Side-chain replacements in a minibinder against a putative pre-16S rRNA nuclease

The chemical problem at this site is to cover nonpolar side chains while accommodating the acids, amides and exposed backbone that lie among them. The target, a putative pre-16S rRNA nuclease from Chloroflexota, presents this mixture across a helical face and a neighbouring loop and strand. The binder is a 66-residue helical miniprotein. All structures and outcomes here are computed, and none comes from an assay.

Target sequence: MSGRILAVDPGEKRIGLAISDETACIANPLGVVTHTARDADAQTVAQIAAENQAARIIVGQALDASGEVGPAARKAQRFADALRLHTDLPVELWDESGSTKAAQSARREMGVSRKKRSGHLDDLAAAIILQTYLDAKHD

Starting binder: SDAERRARHIREMYELYEEARGRVSPSLADSLLFRTKNVEGVPEYTASVVGYFHEQLRRVVERLLQ

In silico complex, binder last:
Amino acid sequence: MSGRILAVDPGEKRIGLAISDETACIANPLGVVTHTARDADAQTVAQIAAENQAARIIVGQALDASGEVGPAARKAQRFADALRLHTDLPVELWDESGSTKAAQSARREMGVSRKKRSGHLDDLAAAIILQTYLDAKHD
Amino acid sequence: SDAERRARHIREMYELYEEARGRVSPSLADSLLFRTKNVEGVPEYTASVVGYFHEQLRRVVERLLQ
């Protein structure tokens, strides 16, 4: 059964990608796409999803502290909408704010490191997003 | 020290991979190893962050080997 899940972390300068194994048990970094334009980026991500035989795409969505949709969450929504124009795969927004405190703390620490280093950290950060999704589905 | 705790987490992640290899599909074993190598390859990650990945990997391996 092909059950790979692709996760997208739509960052400001770069888009981090992660992919699961075929049984949707473990997430790994897949790569980074340098941001150019939303529709072009969505085409690139859709191509990558197809090349990796993904069965589903998730887009990380950060909500504000009150649980309301803020600028980052609206960016994720627009990216998900653009993806839906370029793939028939299910595209799901995944709310990062519902993850464990440990996952949130790790993501926060990684965000500081990403400012200091190039793109590999972006796809590993996407792997955290994907792993929280996988873990939630197995609970 | 932070460096010692980080190194211990990495070593234990490799041990989890070794425990799983031969008991899961080769493709899945490769994915477990790849996770460990990617975390090890980011020297900026503190023992806290590496420990998070270590704990996640432990849970995954436990689930796979049941």

In the starting model, the binder's second helix runs along the target's loop and strand, from Asp21 to Pro29. The binder's following loop and third helix cover the target's helical face, including Met110, Ile128 and Gln131. Each variant is made from the best design so far, the working design, and compared with it.

1. What F53N+Q56V is predicted to do is reduce binding sharply. On the binder's third helix, Phe53 rests against the target's Met110 and Ile128, and Gln56 against its Gln131. The variant cannot be placed reliably. Trading an aromatic ring for a small amide on a nonpolar patch is the likelier cause, although the two replacements are not separated. The starting binder remains the working design.

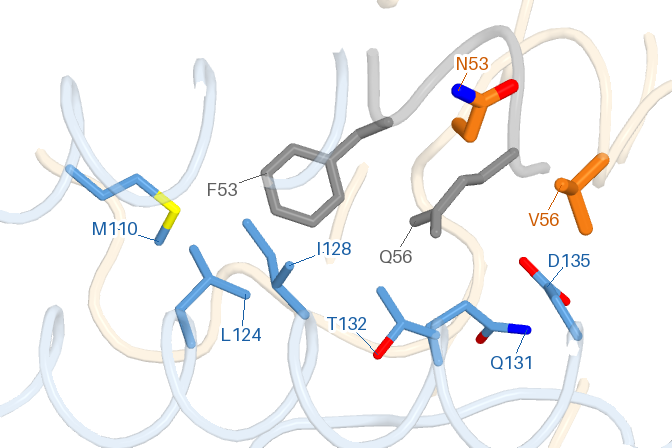
F53N+Q56V laid onto the earlier design's pose near Met110, Ile128 and Gln131, with old side chains gray, new ones orange and target residues blue. Each close-up shows one of several predicted models, with close polar atoms joined by dashes; a bond that most other predictions lack is treated as absent in the text.

2. The binder with V60Y is expected to bind less avidly than the working design. Val60, on the third helix, only grazes the target's Cys25, Ile26 and Gln131. With tyrosine there is no dependable model of the complex, so I can only suspect that the space suits a large ring poorly. Valine stays.

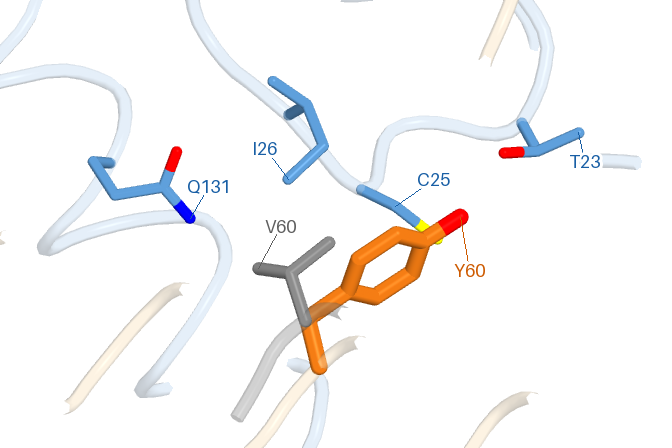
V60Y beside the target's Cys25, Ile26 and Gln131.

3. Introduced into this binder, G41Q is a neutral change for predicted binding. Gly41, at the end of the second helix, hardly reaches the target's Arg117, whereas glutamine hydrogen-bonds to its His120. Such a bond may do little more than replace one to water, and the replacement is not kept.

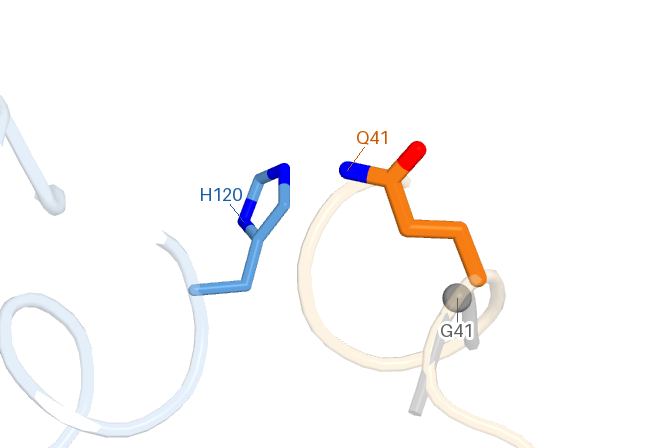
G41Q with the target's His120.

4. In the calculation, what Q56T does is boost binding. Both side chains lie against the target's Gln131. Elsewhere, binder Val42 gains target Leu124, and binder Val60 takes over from Leu64 against target Cys25. The shorter threonine may hold the same contact with less flexibility to lose, while remaining polar. Q56T enters the working design.

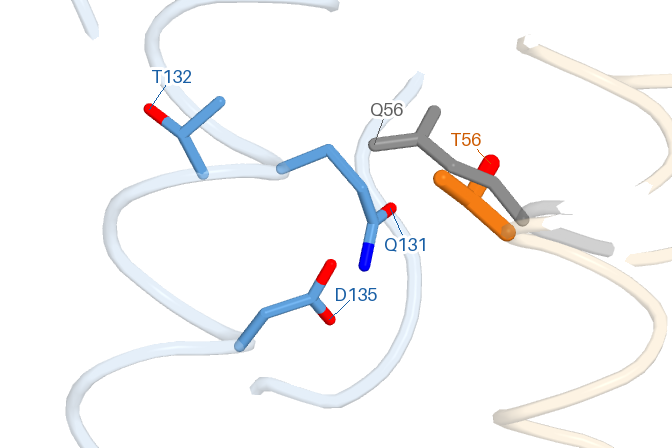
Q56T near the target's Gln131, Thr132 and Asp135.

5. With S31K, the binder is predicted to bind about as avidly as the working design. This second-helix position hydrogen-bonds to the target's Asn28 through its backbone, which lysine does equally well. Lysine also leans on target Asp21, and binder Phe34 reaches target Pro29, but binder Ser27 loses its bond to target Glu22. These shifts may cancel, and serine is retained.

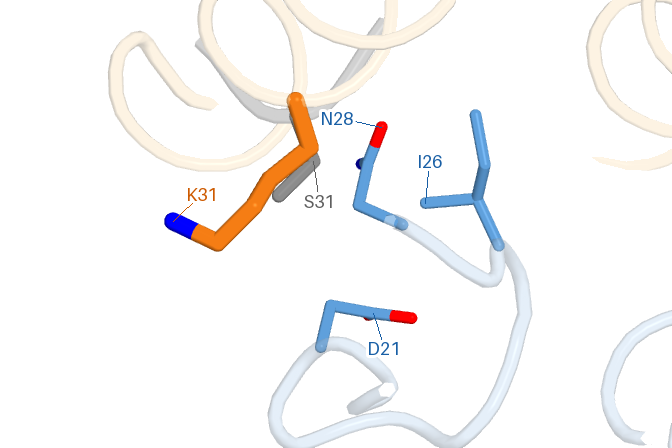
S31K among the target's Asp21, Ile26 and Asn28.

6. Introduced together, T46R+R63S are a setback for modelled binding. Thr46, in the binder's loop, hydrogen-bonds to the target's Glu109, but arginine scarcely meets that acid despite its complementary charge. On the third helix, Ser63 gives up the contact Arg63 makes with target His138. Either loss could matter, and a new bond from binder Ser48 to Glu109 evidently does not compensate. Neither replacement is kept.

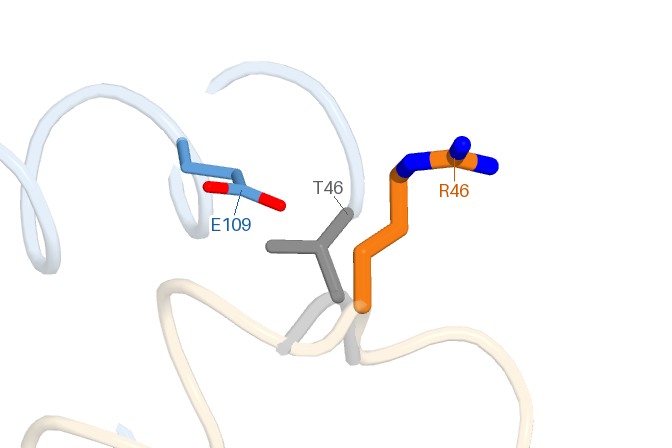
T46R beside the target's Glu109.

7. What R35M does, basically, is leave predicted binding as it was. Arg35, on the second helix, hydrogen-bonds to the target's Gln131 and Ala27 backbone. Methionine drops both bonds, lies against target Ile26 and keeps the backbone bond to target Asn28. The contacts that binder Val42 and Val60 gained with Q56T also lapse. Nonpolar contact here seems to be worth about as much as arginine's bonds. The working design is unchanged.

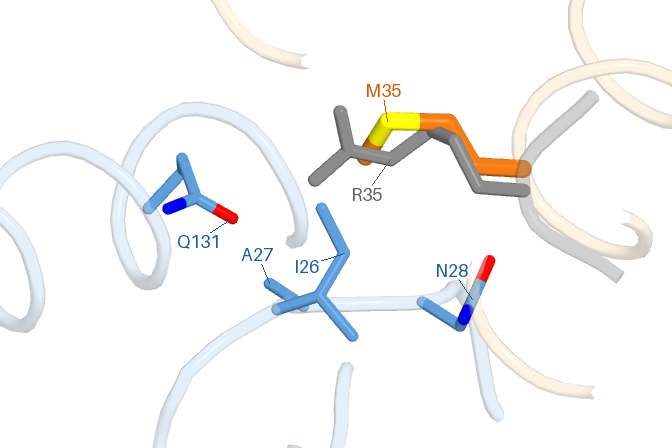
R35M with the target's Ile26, Ala27, Asn28 and Gln131.

8. The S48Y variant should, by the calculation, bind about as avidly as the working design. Ser48, early in the third helix, brushes the target's Glu109. Tyrosine reaches target Ser105 instead, and binder Phe34 picks up target Pro29. A ring against a small polar residue probably buries little useful surface, and it is not carried forward.

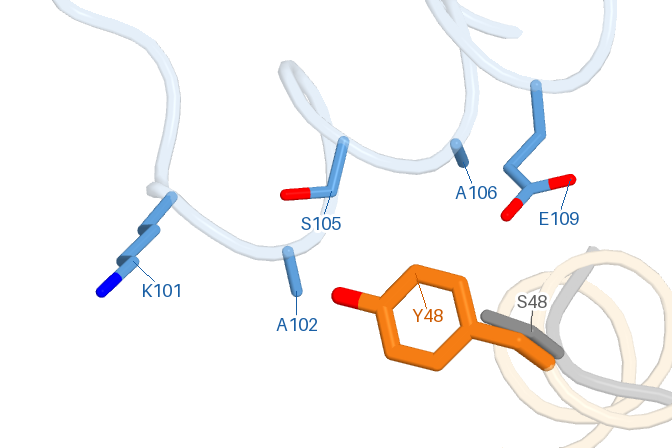
S48Y near the target's Ser105, Ala106 and Glu109.

9. In this binder, R63T is a setback for computed binding. Arg63 lies against the target's His138, whereas threonine finds no lasting partner, and binder Val60 slips off target Cys25. As with serine, a short side chain probably lacks the reach. This loss could also account for variant 6, leaving the effect of T46R uncertain. Arginine stays.

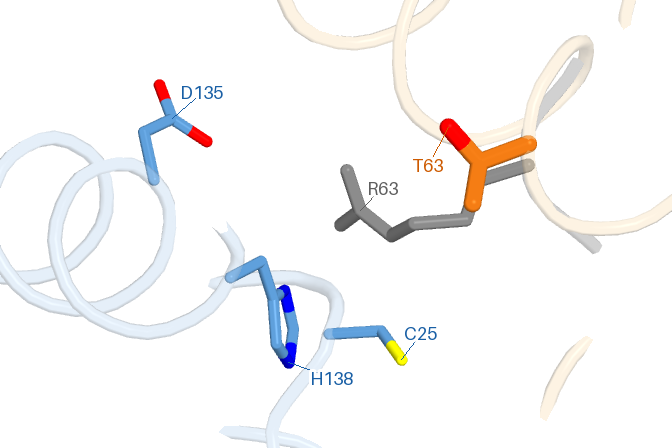
R63T with the target's Cys25, Asp135 and His138.

10. What R35Y is predicted to do is boost binding greatly. Tyrosine gives up arginine's side-chain hydrogen bonds but lies along the target's Ile26, Ala27 and Asn28, keeping the backbone bond to Asn28. Binder Asn38 gains a hydrogen bond to that asparagine as Phe34 leaves it, and binder Leu64 replaces Val60 against target Cys25. Since methionine makes no difference, I infer that a broad, rigid ring covers this stretch better than a flexible chain does. R35Y joins the working design.

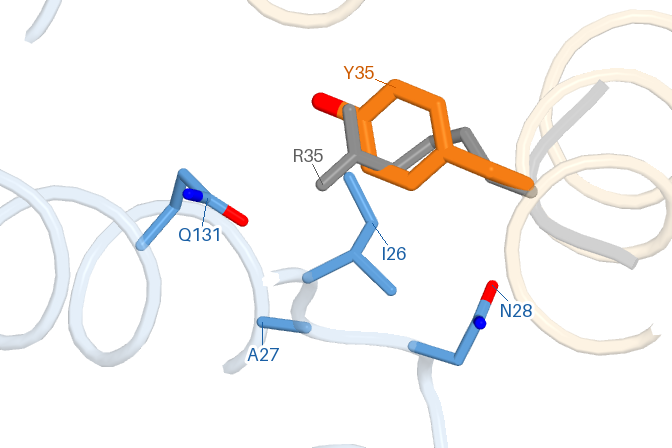
R35Y with the target's Ile26, Ala27, Asn28 and Gln131.

11. The binder with L28Y+R59Q is expected to bind far less avidly than the working design. Leu28, on the second helix, sits against the target's Asp21, and Arg59, on the third, forms a salt bridge with its Asp135. No trustworthy arrangement emerges for the variant. Crowding at the target's loop, loss of the charge pair, or both could be responsible. The pair is dropped.

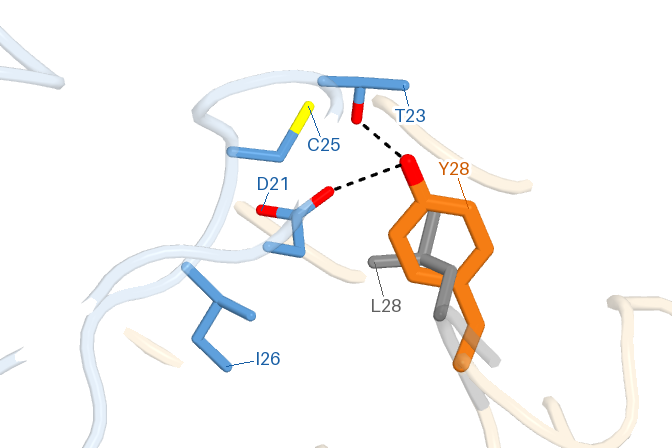
L28Y near the target's Asp21, Thr23, Cys25 and Ile26.

12. Introduced into this binder, N38S+Y45L is an improvement for predicted binding. On the second helix, Ser38 stays against the target's Pro29 but lacks asparagine's bond to Asn28. In the loop, Leu45 keeps tyrosine's contact with target Met110 but not with Leu124. Binder Phe53 now reaches Leu124, and Phe34 settles on Asn28 and Pro29, while binder Glu44 loses its salt bridge to target Arg117. Smaller side chains may let the phenylalanines seat better, though neither replacement can be credited alone. Both are carried forward.

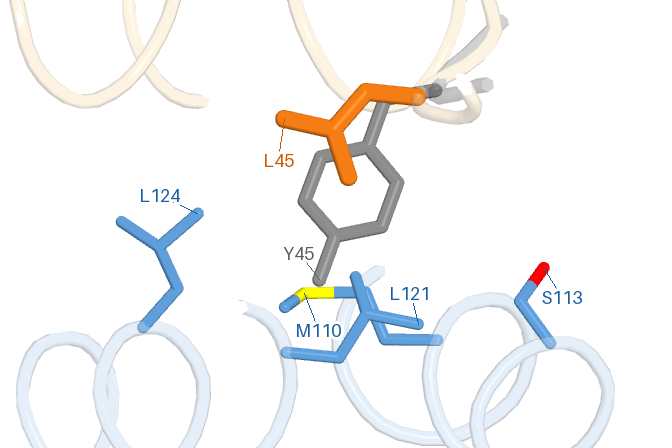
Y45L among the target's Met110, Leu121 and Leu124.

13. What L32F does in the model is leave binding essentially as it was. Either side chain at this second-helix position rests on the target's Ile26. Binder Val60 gains target Cys25, while binder Arg63 loses a salt bridge that it makes to target Asp135 in the working design. The ring seems to offer no net advantage, so leucine remains.

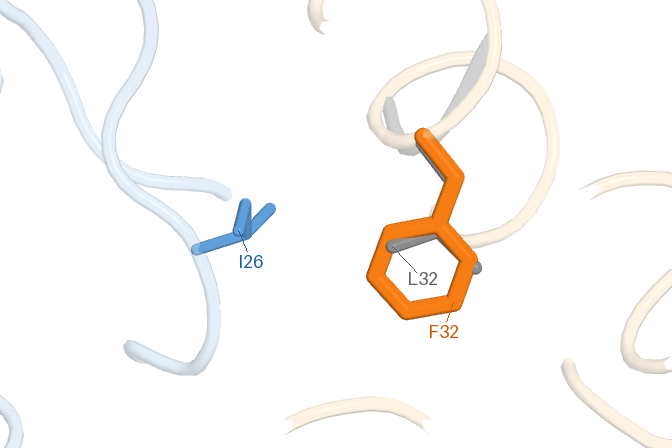
L32F beside the target's Ile26.

14. With S31A, the binder is predicted to bind about as avidly as the working design. The backbone hydrogen bond to the target's Asn28 persists, as it does with lysine, suggesting that this position contributes mainly through its main chain. Alanine is not adopted.

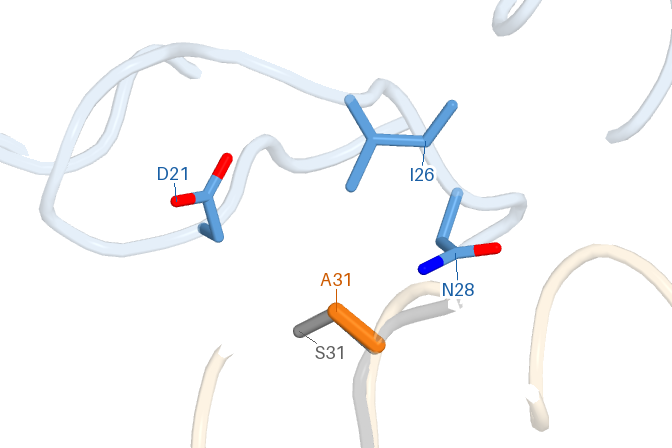
S31A among the target's Asp21, Ile26 and Asn28.

15. Placed in this binder, V49I is a neutral change for computed binding. Both third-helix side chains contact the target's Glu109 and Met110, but with isoleucine, binder Leu45 comes off Met110 and Thr46 no longer nestles against Glu109. The extra carbon may simply displace its neighbours. Valine is retained.

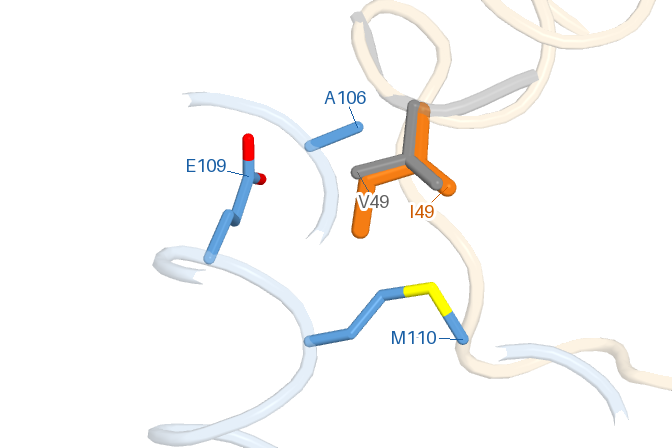
V49I near the target's Ala106, Glu109 and Met110.

16. What L28R+V60W is predicted to do is reduce binding severely. Where binder Leu28 simply touches the target's Asp21, arginine forms a salt bridge to it and a hydrogen bond to target Thr23. Where binder Val60 meets target Ile26, tryptophan also covers Cys25, Gln131 and His138, hydrogen-bonding to Gln131 and the Cys25 backbone. However, binder Arg63 loses its salt bridge to target Asp135, and Leu64 leaves Cys25. The contacts do not readily explain so large a fall, though bulk at either position may strain the fit. Neither replacement is kept.

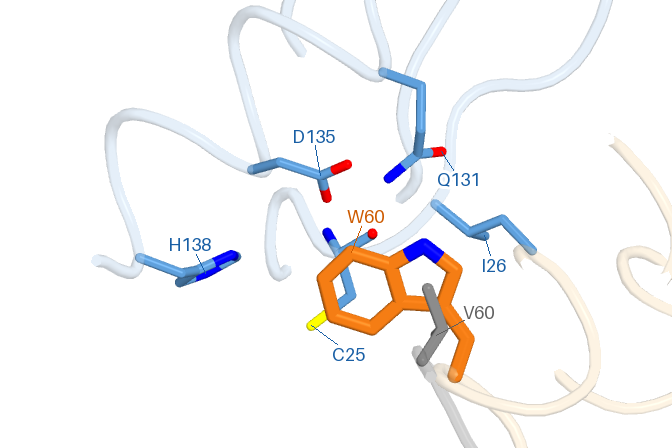
V60W among the target's Cys25, Ile26, Gln131, Asp135 and His138.

The best design overall is variant 12, which carries R35Y+N38S+Y45L+Q56T relative to the start. It is predicted to bind far better than the starting binder, and its interface is modelled with confidence.

Final binder: SDAERRARHIREMYELYEEARGRVSPSLADSLLFYTKSVEGVPELTASVVGYFHETLRRVVERLLQ

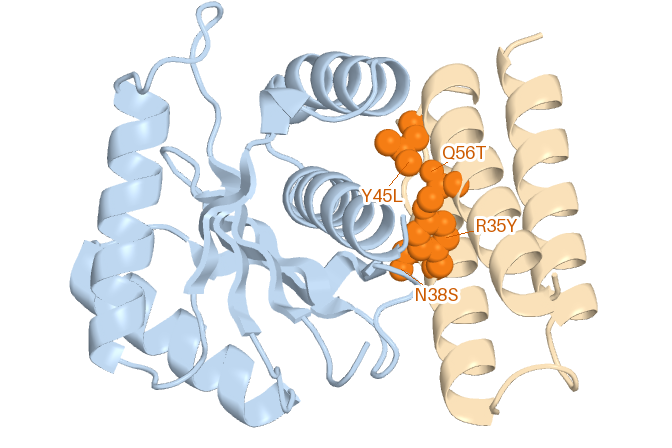
The whole final complex, with the target pale blue, the binder pale orange and the side chains that differ from the start as orange spheres.

Along the target's loop and strand, the predictions favor an aromatic ring at binder position 35, where tyrosine spans Ile26 to Asn28 and gives the clearest single gain. Binder Phe34 and either leucine or phenylalanine at 32 flank it. On the helical face, the favored design keeps binder Val49, Tyr52 and Phe53 over the patch around target Met110 and Ile128, with compact Thr56 against target Gln131. Binder Ser38 and Leu45 are favored as a pair.

Among the polar contacts, the predictions favor a long arginine at binder position 63, reaching the target's His138 and Asp135. Binder Thr46 and Arg59 also look worth preserving, although they, like Phe53, are replaced only in pairs. The changes to avoid are shortening Arg63, putting a large ring at 60 and, less certainly, enlarging Leu28. The replacements tried at 31, 41, 48 and 49 bring no predicted benefit, even where they add a contact.